# Substitutions in a minibinder against the At3g58340 MATH domain

The target was the MATH domain of the Arabidopsis thaliana MATH domain and coiled-coil domain-containing protein At3g58340.

Target sequence: DKKFCWEIKNFSSLNSERCHSVPVVIGDCKWRLVAFPKGYKADYLSLYLEVADFKSLPSGWRRYVKFRACIVNQLSQELSVQQETQRWFDQNAPGWGFENMLLLTELNAKDGGFLVNGQVMIVAEV

Starting binder sequence: MTFLEELAREEPAIVVVRDNDDPGGSVHMFFEPNPDDADAFVAEVKAAGNVTPLGEVDPSMTPEERLAKLEEALQ

Here is the predicted structure of the unmutated complex.
Amino acid sequence: DKKFCWEIKNFSSLNSERCHSVPVVIGDCKWRLVAFPKGYKADYLSLYLEVADFKSLPSGWRRYVKFRACIVNQLSQELSVQQETQRWFDQNAPGWGFENMLLLTELNAKDGGFLVNGQVMIVAEV
Amino acid sequence: MTFLEELAREEPAIVVVRDNDDPGGSVHMFFEPNPDDADAFVAEVKAAGNVTPLGEVDPSMTPEERLAKLEEALQ
């Protein structure tokens, strides 16, 4: 399993509906994180793991993945928010994750520890 | 303790990169838990296109040196 951290700079200034991390090679394909910093369907940060180039994979591909994600509380690690799932990814469902990862009000709270110097840190373990 | 302090103590090798394709200038840290693989790991991450290396830490550094390097790379 691979562990990596994605630091999203200028989080408060993001205008896009979604953003994504640099792809990481794990096993025989590339994976990336996808975040919806203004929420996907609710007032939460949504965070997903996605096969970055899934259209280039052979028909019928499948990958069983244990995915753990953590929104880092940069002031106090024990206040970090973590969720975990185990899923099959395939051509019909190349991305899975957490629609309600962290309330945007808590994430954006001044001195709350999640948004520091305009930056949010997300740790993934795949 | 803070997240960076924990990483400086616990992770043998870390490479910090900036994503050249992200207009927001996002930064990534990649971790290698096996100290014997640190040099190959660093080389592999630096060779990935579309990133700019910002800094790295390895087992030869003290925790204080690692923390300073991480803070500099992430600012």

Every structure and outcome described here was computed, and none was measured.

## G to D at position 24

Changing the binder's G to D at position 24 left the prediction essentially unchanged. This loop glycine had only grazed target K9 and N10, and the variant could not be placed reliably on the target. The starting design remained the current lead.

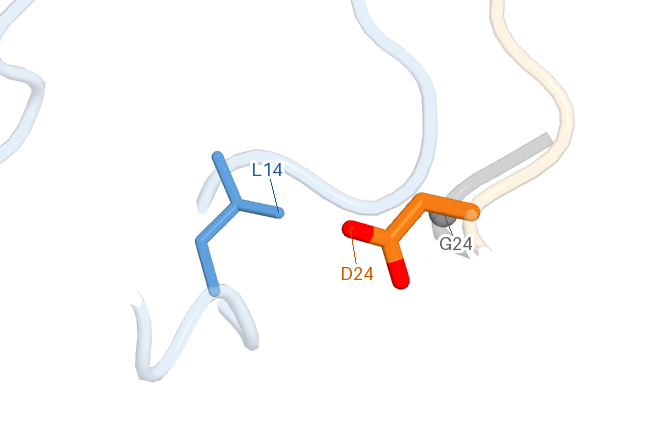
G to D at position 24, with the old residue in gray, the new side chain in orange and target L14 in blue. In every panel, a dashed line is a polar contact in that particular model; a bond that most other predictions lack is treated as absent in the text.

## V to Q at position 27

The substitution V to Q at position 27 performed about as well as the current lead in silico and was not kept. In the binder's second strand, V27 had shared a backbone hydrogen bond with target E7 and rested against target K9. The variant's pose was too uncertain to interpret.

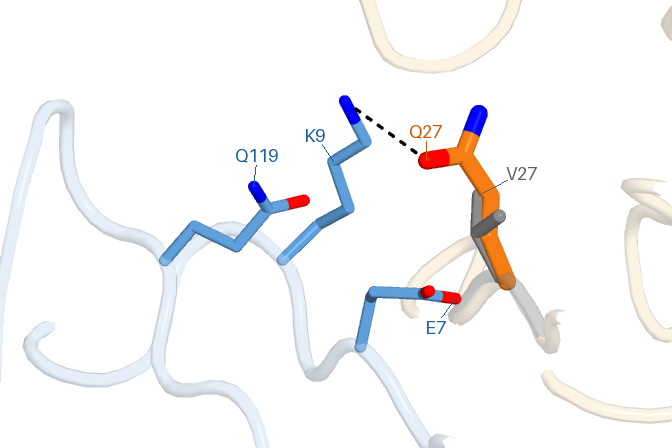
V to Q at position 27, with target E7, K9 and Q119.

## G to D at position 24 and H to F at position 28

Combining G to D at position 24 with H to F at position 28 greatly improved the modelled interface, and both entered the current lead. Binder D24 only brushed target K9, N10 and L14. On the second strand, F28 retained histidine's packing against target W6, S21 and V22, while giving up a hydrogen bond to the V22 backbone.

Since D24 alone had changed little, F28 was the likelier cause, although it was never tested separately. A nonpolar ring may have suited the tryptophan and valine better than polar histidine did.

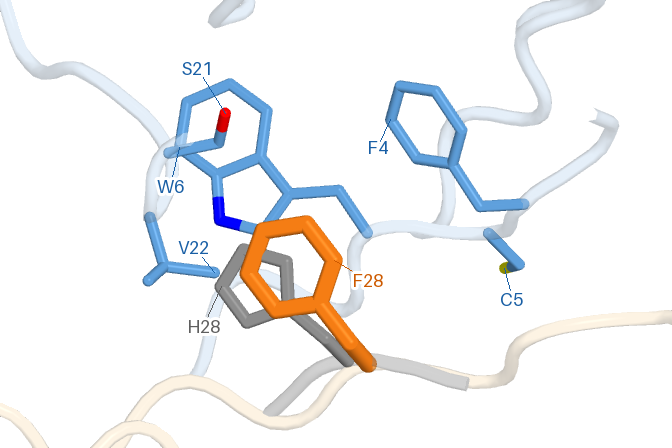
H to F at position 28, with target residues including W6, S21 and V22.

## F to M at position 31

With F to M at position 31, the variant came out far behind in the prediction and was dropped. This second-strand position kept its backbone hydrogen bond to target K3 and its packing against K3 and C5, but lost target F4. Binder L74 also lost its backbone hydrogen bond to target K9. Flexible methionine probably could not replace the contact between two aromatic residues.

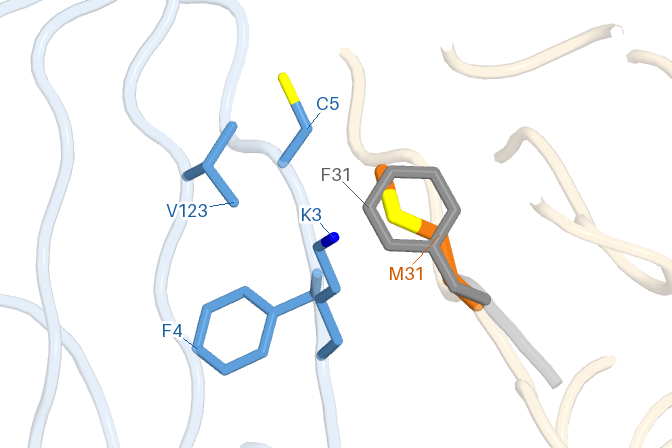
F to M at position 31, with target K3, F4, C5 and V123.

## M to Y at position 1 and V to E at position 27

Together, M to Y at position 1 and V to E at position 27 finished about level with the current lead, and neither was retained. At the binder's N-terminus, Y1 exchanged a backbone hydrogen bond with target Q77 for packing along target Q74 through Q77. Binder E27 formed a salt bridge with target K9 but sat near the like-charged target E7. These effects, with mixed gains and losses elsewhere, may have cancelled.

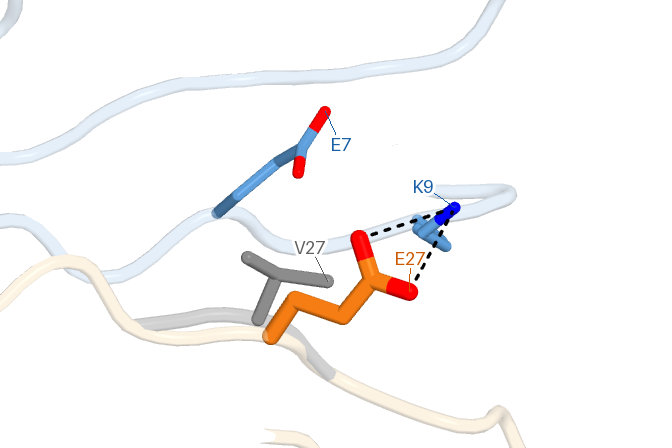
V to E at position 27, with target E7 and K9.

## F to L at position 30

The modelled interface deteriorated sharply with F to L at position 30, so phenylalanine stayed. From the binder's second strand, F30 had packed against target F4 and V24. The variant had no dependable pose, but leucine, though hydrophobic, may have been too small to span those residues.

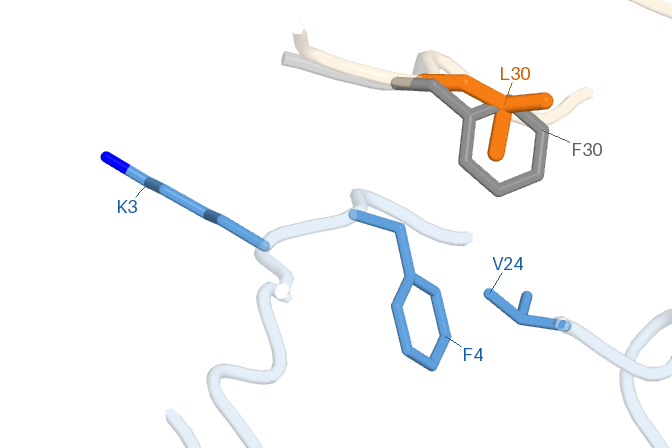
F to L at position 30, with target K3, F4 and V24.

## F to R at position 28

The variant carrying F to R at position 28 underperformed badly in silico and was discarded. No trustworthy pose replaced the ring's contacts with target W6, S21 and V22. A charged side chain was presumably a poor match for that largely nonpolar patch.

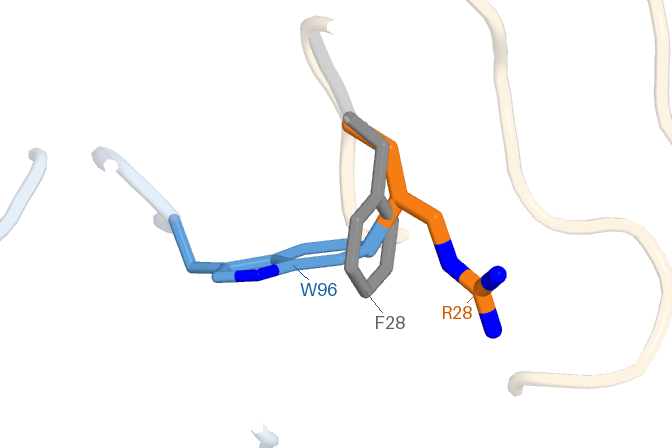
F to R at position 28, with target W96 and the previous binder overlaid on the new pose.

## E to Y at position 6

Substituting E to Y at position 6 put the variant ahead in the prediction and made it the current lead. In the binder's first helix, glutamate had scarcely reached target Q77, whereas tyrosine packed against it. Binder T2 gained contact with target L75, and binder F3 gained packing and a backbone hydrogen bond with target Q74. The broad ring may have settled the N-terminus against the target, outweighing a lost hydrogen bond between binder L74 and target K9.

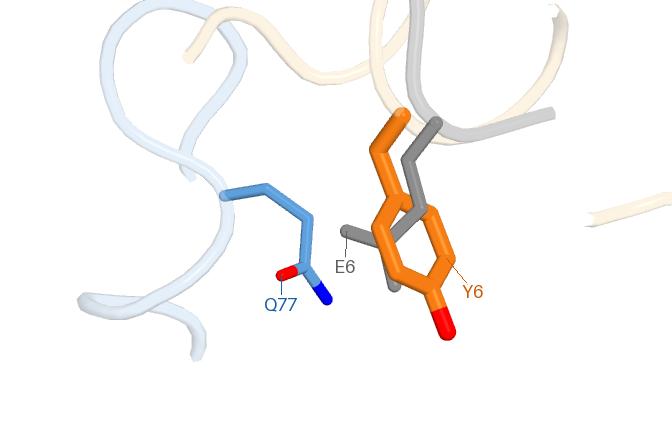
E to Y at position 6, with target Q77.

## M to H at position 1

M to H at position 1 fell far behind in the prediction and was not adopted. Binder M1 had shared a backbone hydrogen bond with target Q77, while histidine merely skimmed target Q74 and V116. The packing of binder T2 against target L75 disappeared, as did binder F3's contacts with target Q74. Tyrosine had also lost the Q77 bond in the earlier paired variant, so histidine's lack of compensating packing may have mattered more.

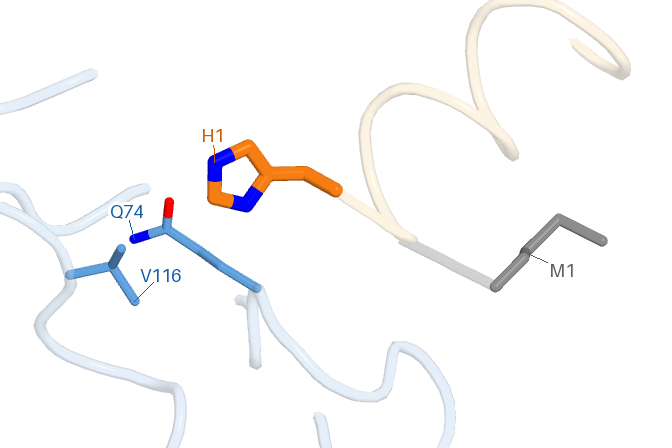
M to H at position 1, with target Q74 and V116 and the previous binder overlaid on the new pose.

## F to N at position 30

F to N at position 30 underperformed the current lead in silico and was set aside. Packing against target F4 and V24 gave way to glancing contact with target K3 and F4. Small, polar asparagine probably left this hydrophobic surface poorly covered, and gains elsewhere, including a hydrogen bond from binder D24 to target N10, did not compensate.

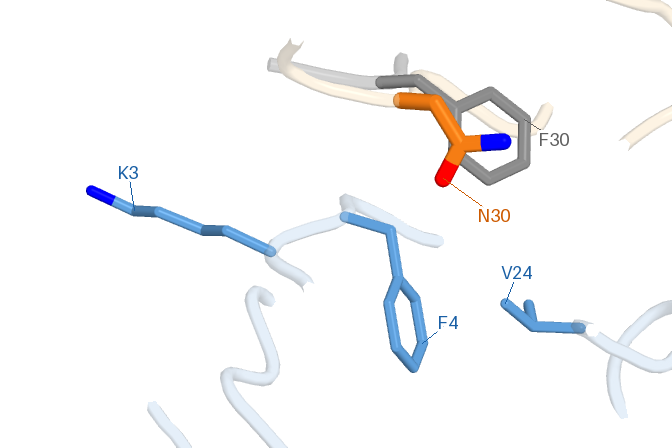
F to N at position 30, with target K3, F4 and V24.

## T to F at position 2

After T to F at position 2, the modelled interface deteriorated severely, and threonine was retained. This binder loop residue had lain against target L75. The ring may have been too bulky, but the variant's uncertain placement left the cause unresolved.

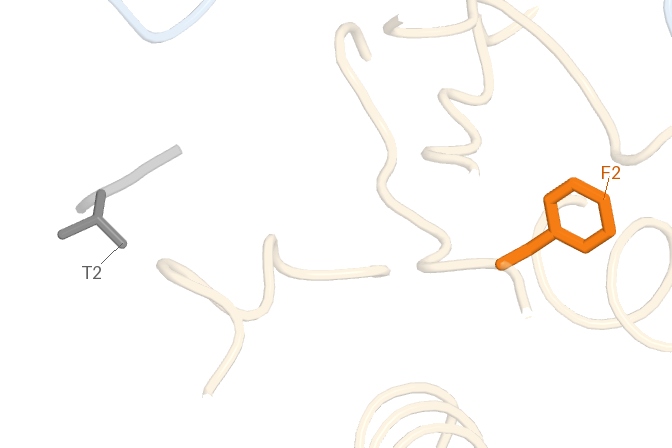
T to F at position 2, with the previous binder overlaid on the new pose and no target residue near enough to draw.

## V to R at position 27

The variant with V to R at position 27 outperformed the current lead in silico and replaced it. Arginine preserved the backbone hydrogen bond to target E7 and the packing against target E7 and K9. It added a salt bridge to E7, despite lying near the positive K9. Glutamate had made the opposite pairing without a net gain, hinting that E7 was the more useful partner, although that variant had carried a second substitution.

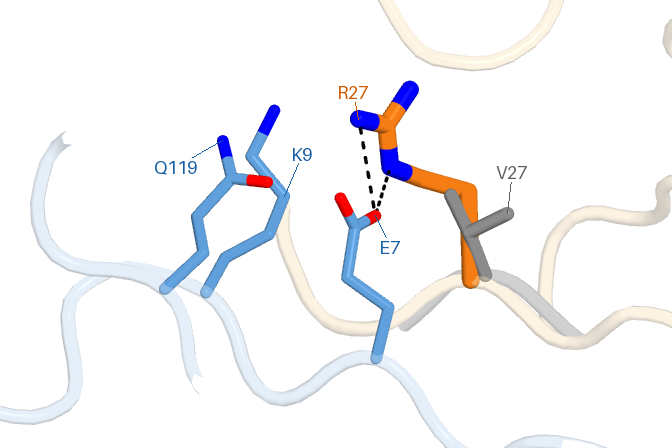
V to R at position 27, with target E7, K9 and Q119.

## F to M at position 30

F to M at position 30 came out far behind in the prediction and was rejected. The variant gave no reliable pose to compare with phenylalanine's packing against target F4 and V24. As with leucine, hydrophobicity without the flat ring appeared insufficient.

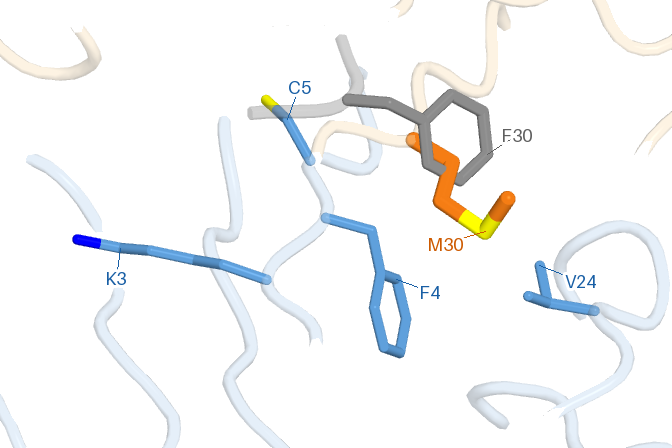
F to M at position 30, with target K3, F4, C5 and V24.

## F to W at position 28

Exchanging F to W at position 28 made the modelled interface much worse, so the current lead stood. The variant could not be positioned with confidence. Tryptophan kept the aromatic character, but may have been too large for the space beside target W6, S21 and V22.

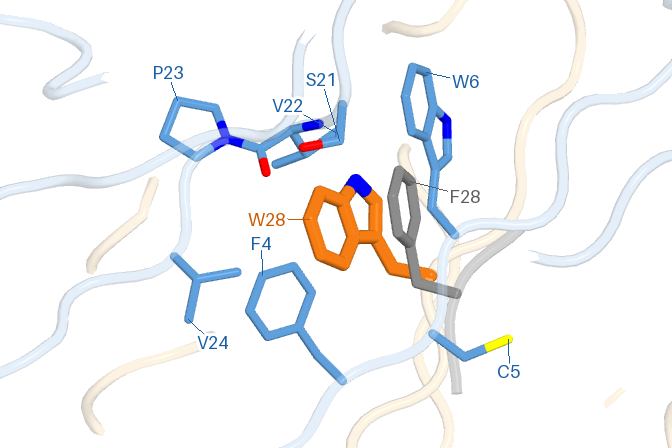
F to W at position 28, with target residues including W6, S21 and V22.

## V to F at position 51 and L to K at position 74

Pairing V to F at position 51 with L to K at position 74 underperformed heavily in silico, and neither was carried forward. Binder V51, in the third strand, had lightly touched target V22. Binder L74, in the third helix, had grazed target E7 and M121. Without a credible pose or separate variants, the effects of added bulk and added charge could not be distinguished.

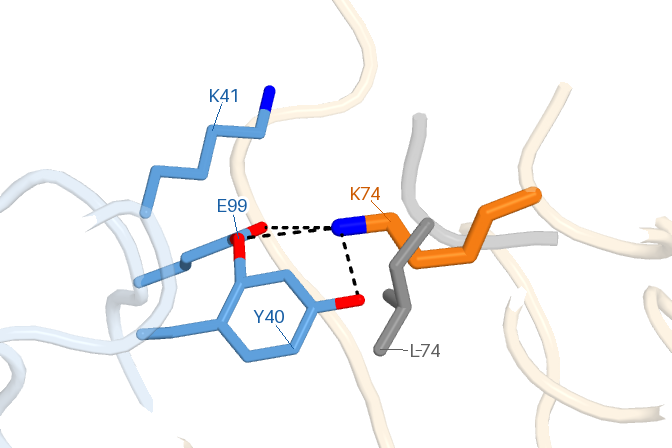
L to K at position 74, with target Y40, K41 and E99 and the previous binder overlaid on the new pose.

## G to Y at position 25 and F to W at position 30

G to Y at position 25 with F to W at position 30 landed far behind in the prediction, and both were dropped. The binder's loop G25 had made only marginal contact with target K9, while F30 had covered target F4 and V24. The new pose was uncertain. Losing F30 again was a plausible cause, but so was losing glycine's flexibility.

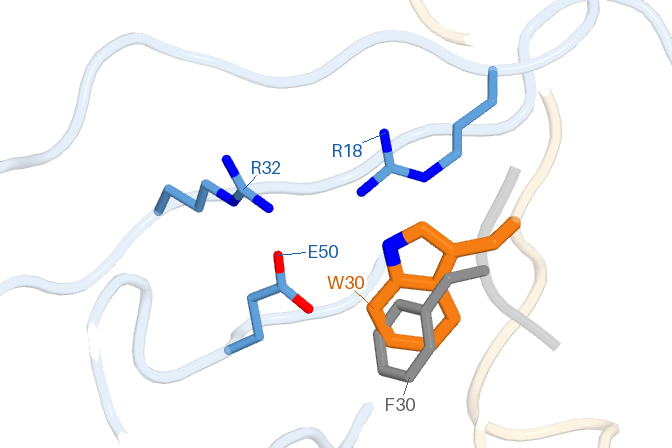
F to W at position 30, with target R18, R32 and E50 and the previous binder overlaid on the new pose.

## E to M at position 32

The modelled interface improved with E to M at position 32, and this variant became the current lead. Neither residue at this second-strand position touched the target consistently, so direct contacts did not explain the result. Elsewhere, binder F3, D24 and E44 gained packing against target Q77, K9 and V25, respectively, suggesting an indirect effect.

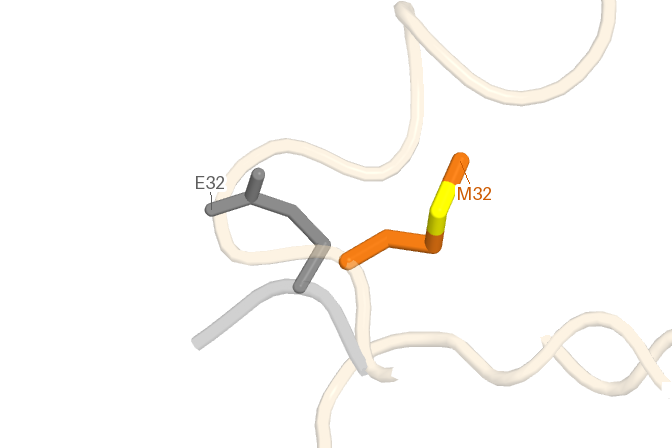
E to M at position 32, with no target residue near enough to draw.

## The final design and what the predictions favored

That last variant was the best overall, far ahead of the start and with a confidently predicted interface. It carried E to Y at position 6, G to D at position 24, V to R at position 27, H to F at position 28 and E to M at position 32.

Final binder sequence: MTFLEYLAREEPAIVVVRDNDDPDGSRFMFFMPNPDDADAFVAEVKAAGNVTPLGEVDPSMTPEERLAKLEEALQ

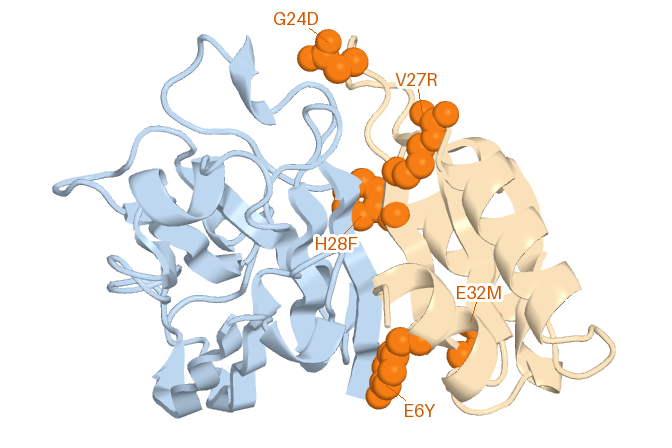
The final complex, with the target in pale blue, the binder in pale orange and side chains that differ from the start as orange spheres.

The predictions favored a binder strand whose positions 27, 29 and 31 paired through the backbone with target E7, C5 and K3. Along it, they preferred three phenylalanines: position 28 against target W6, S21 and V22, position 30 against target F4 and V24, and position 31 against target K3, F4 and C5. Long, positive arginine did best at position 27, although its salt bridge to target E7 was not evident in the final model.

At the binder's N-terminus, the favored arrangement placed M1, T2 and an aromatic Y6 along target L75 and Q77, with binder F3 reaching target C5, V72, M121 and V123. Methionine at position 32 seemed to help indirectly, while D24 showed no benefit alone.

The predictions argued against histidine at position 1, phenylalanine at position 2 and, above all, replacing the strand's three phenylalanines. Every alternative tried there fared worse, whether polar, charged, aliphatic or a larger aromatic.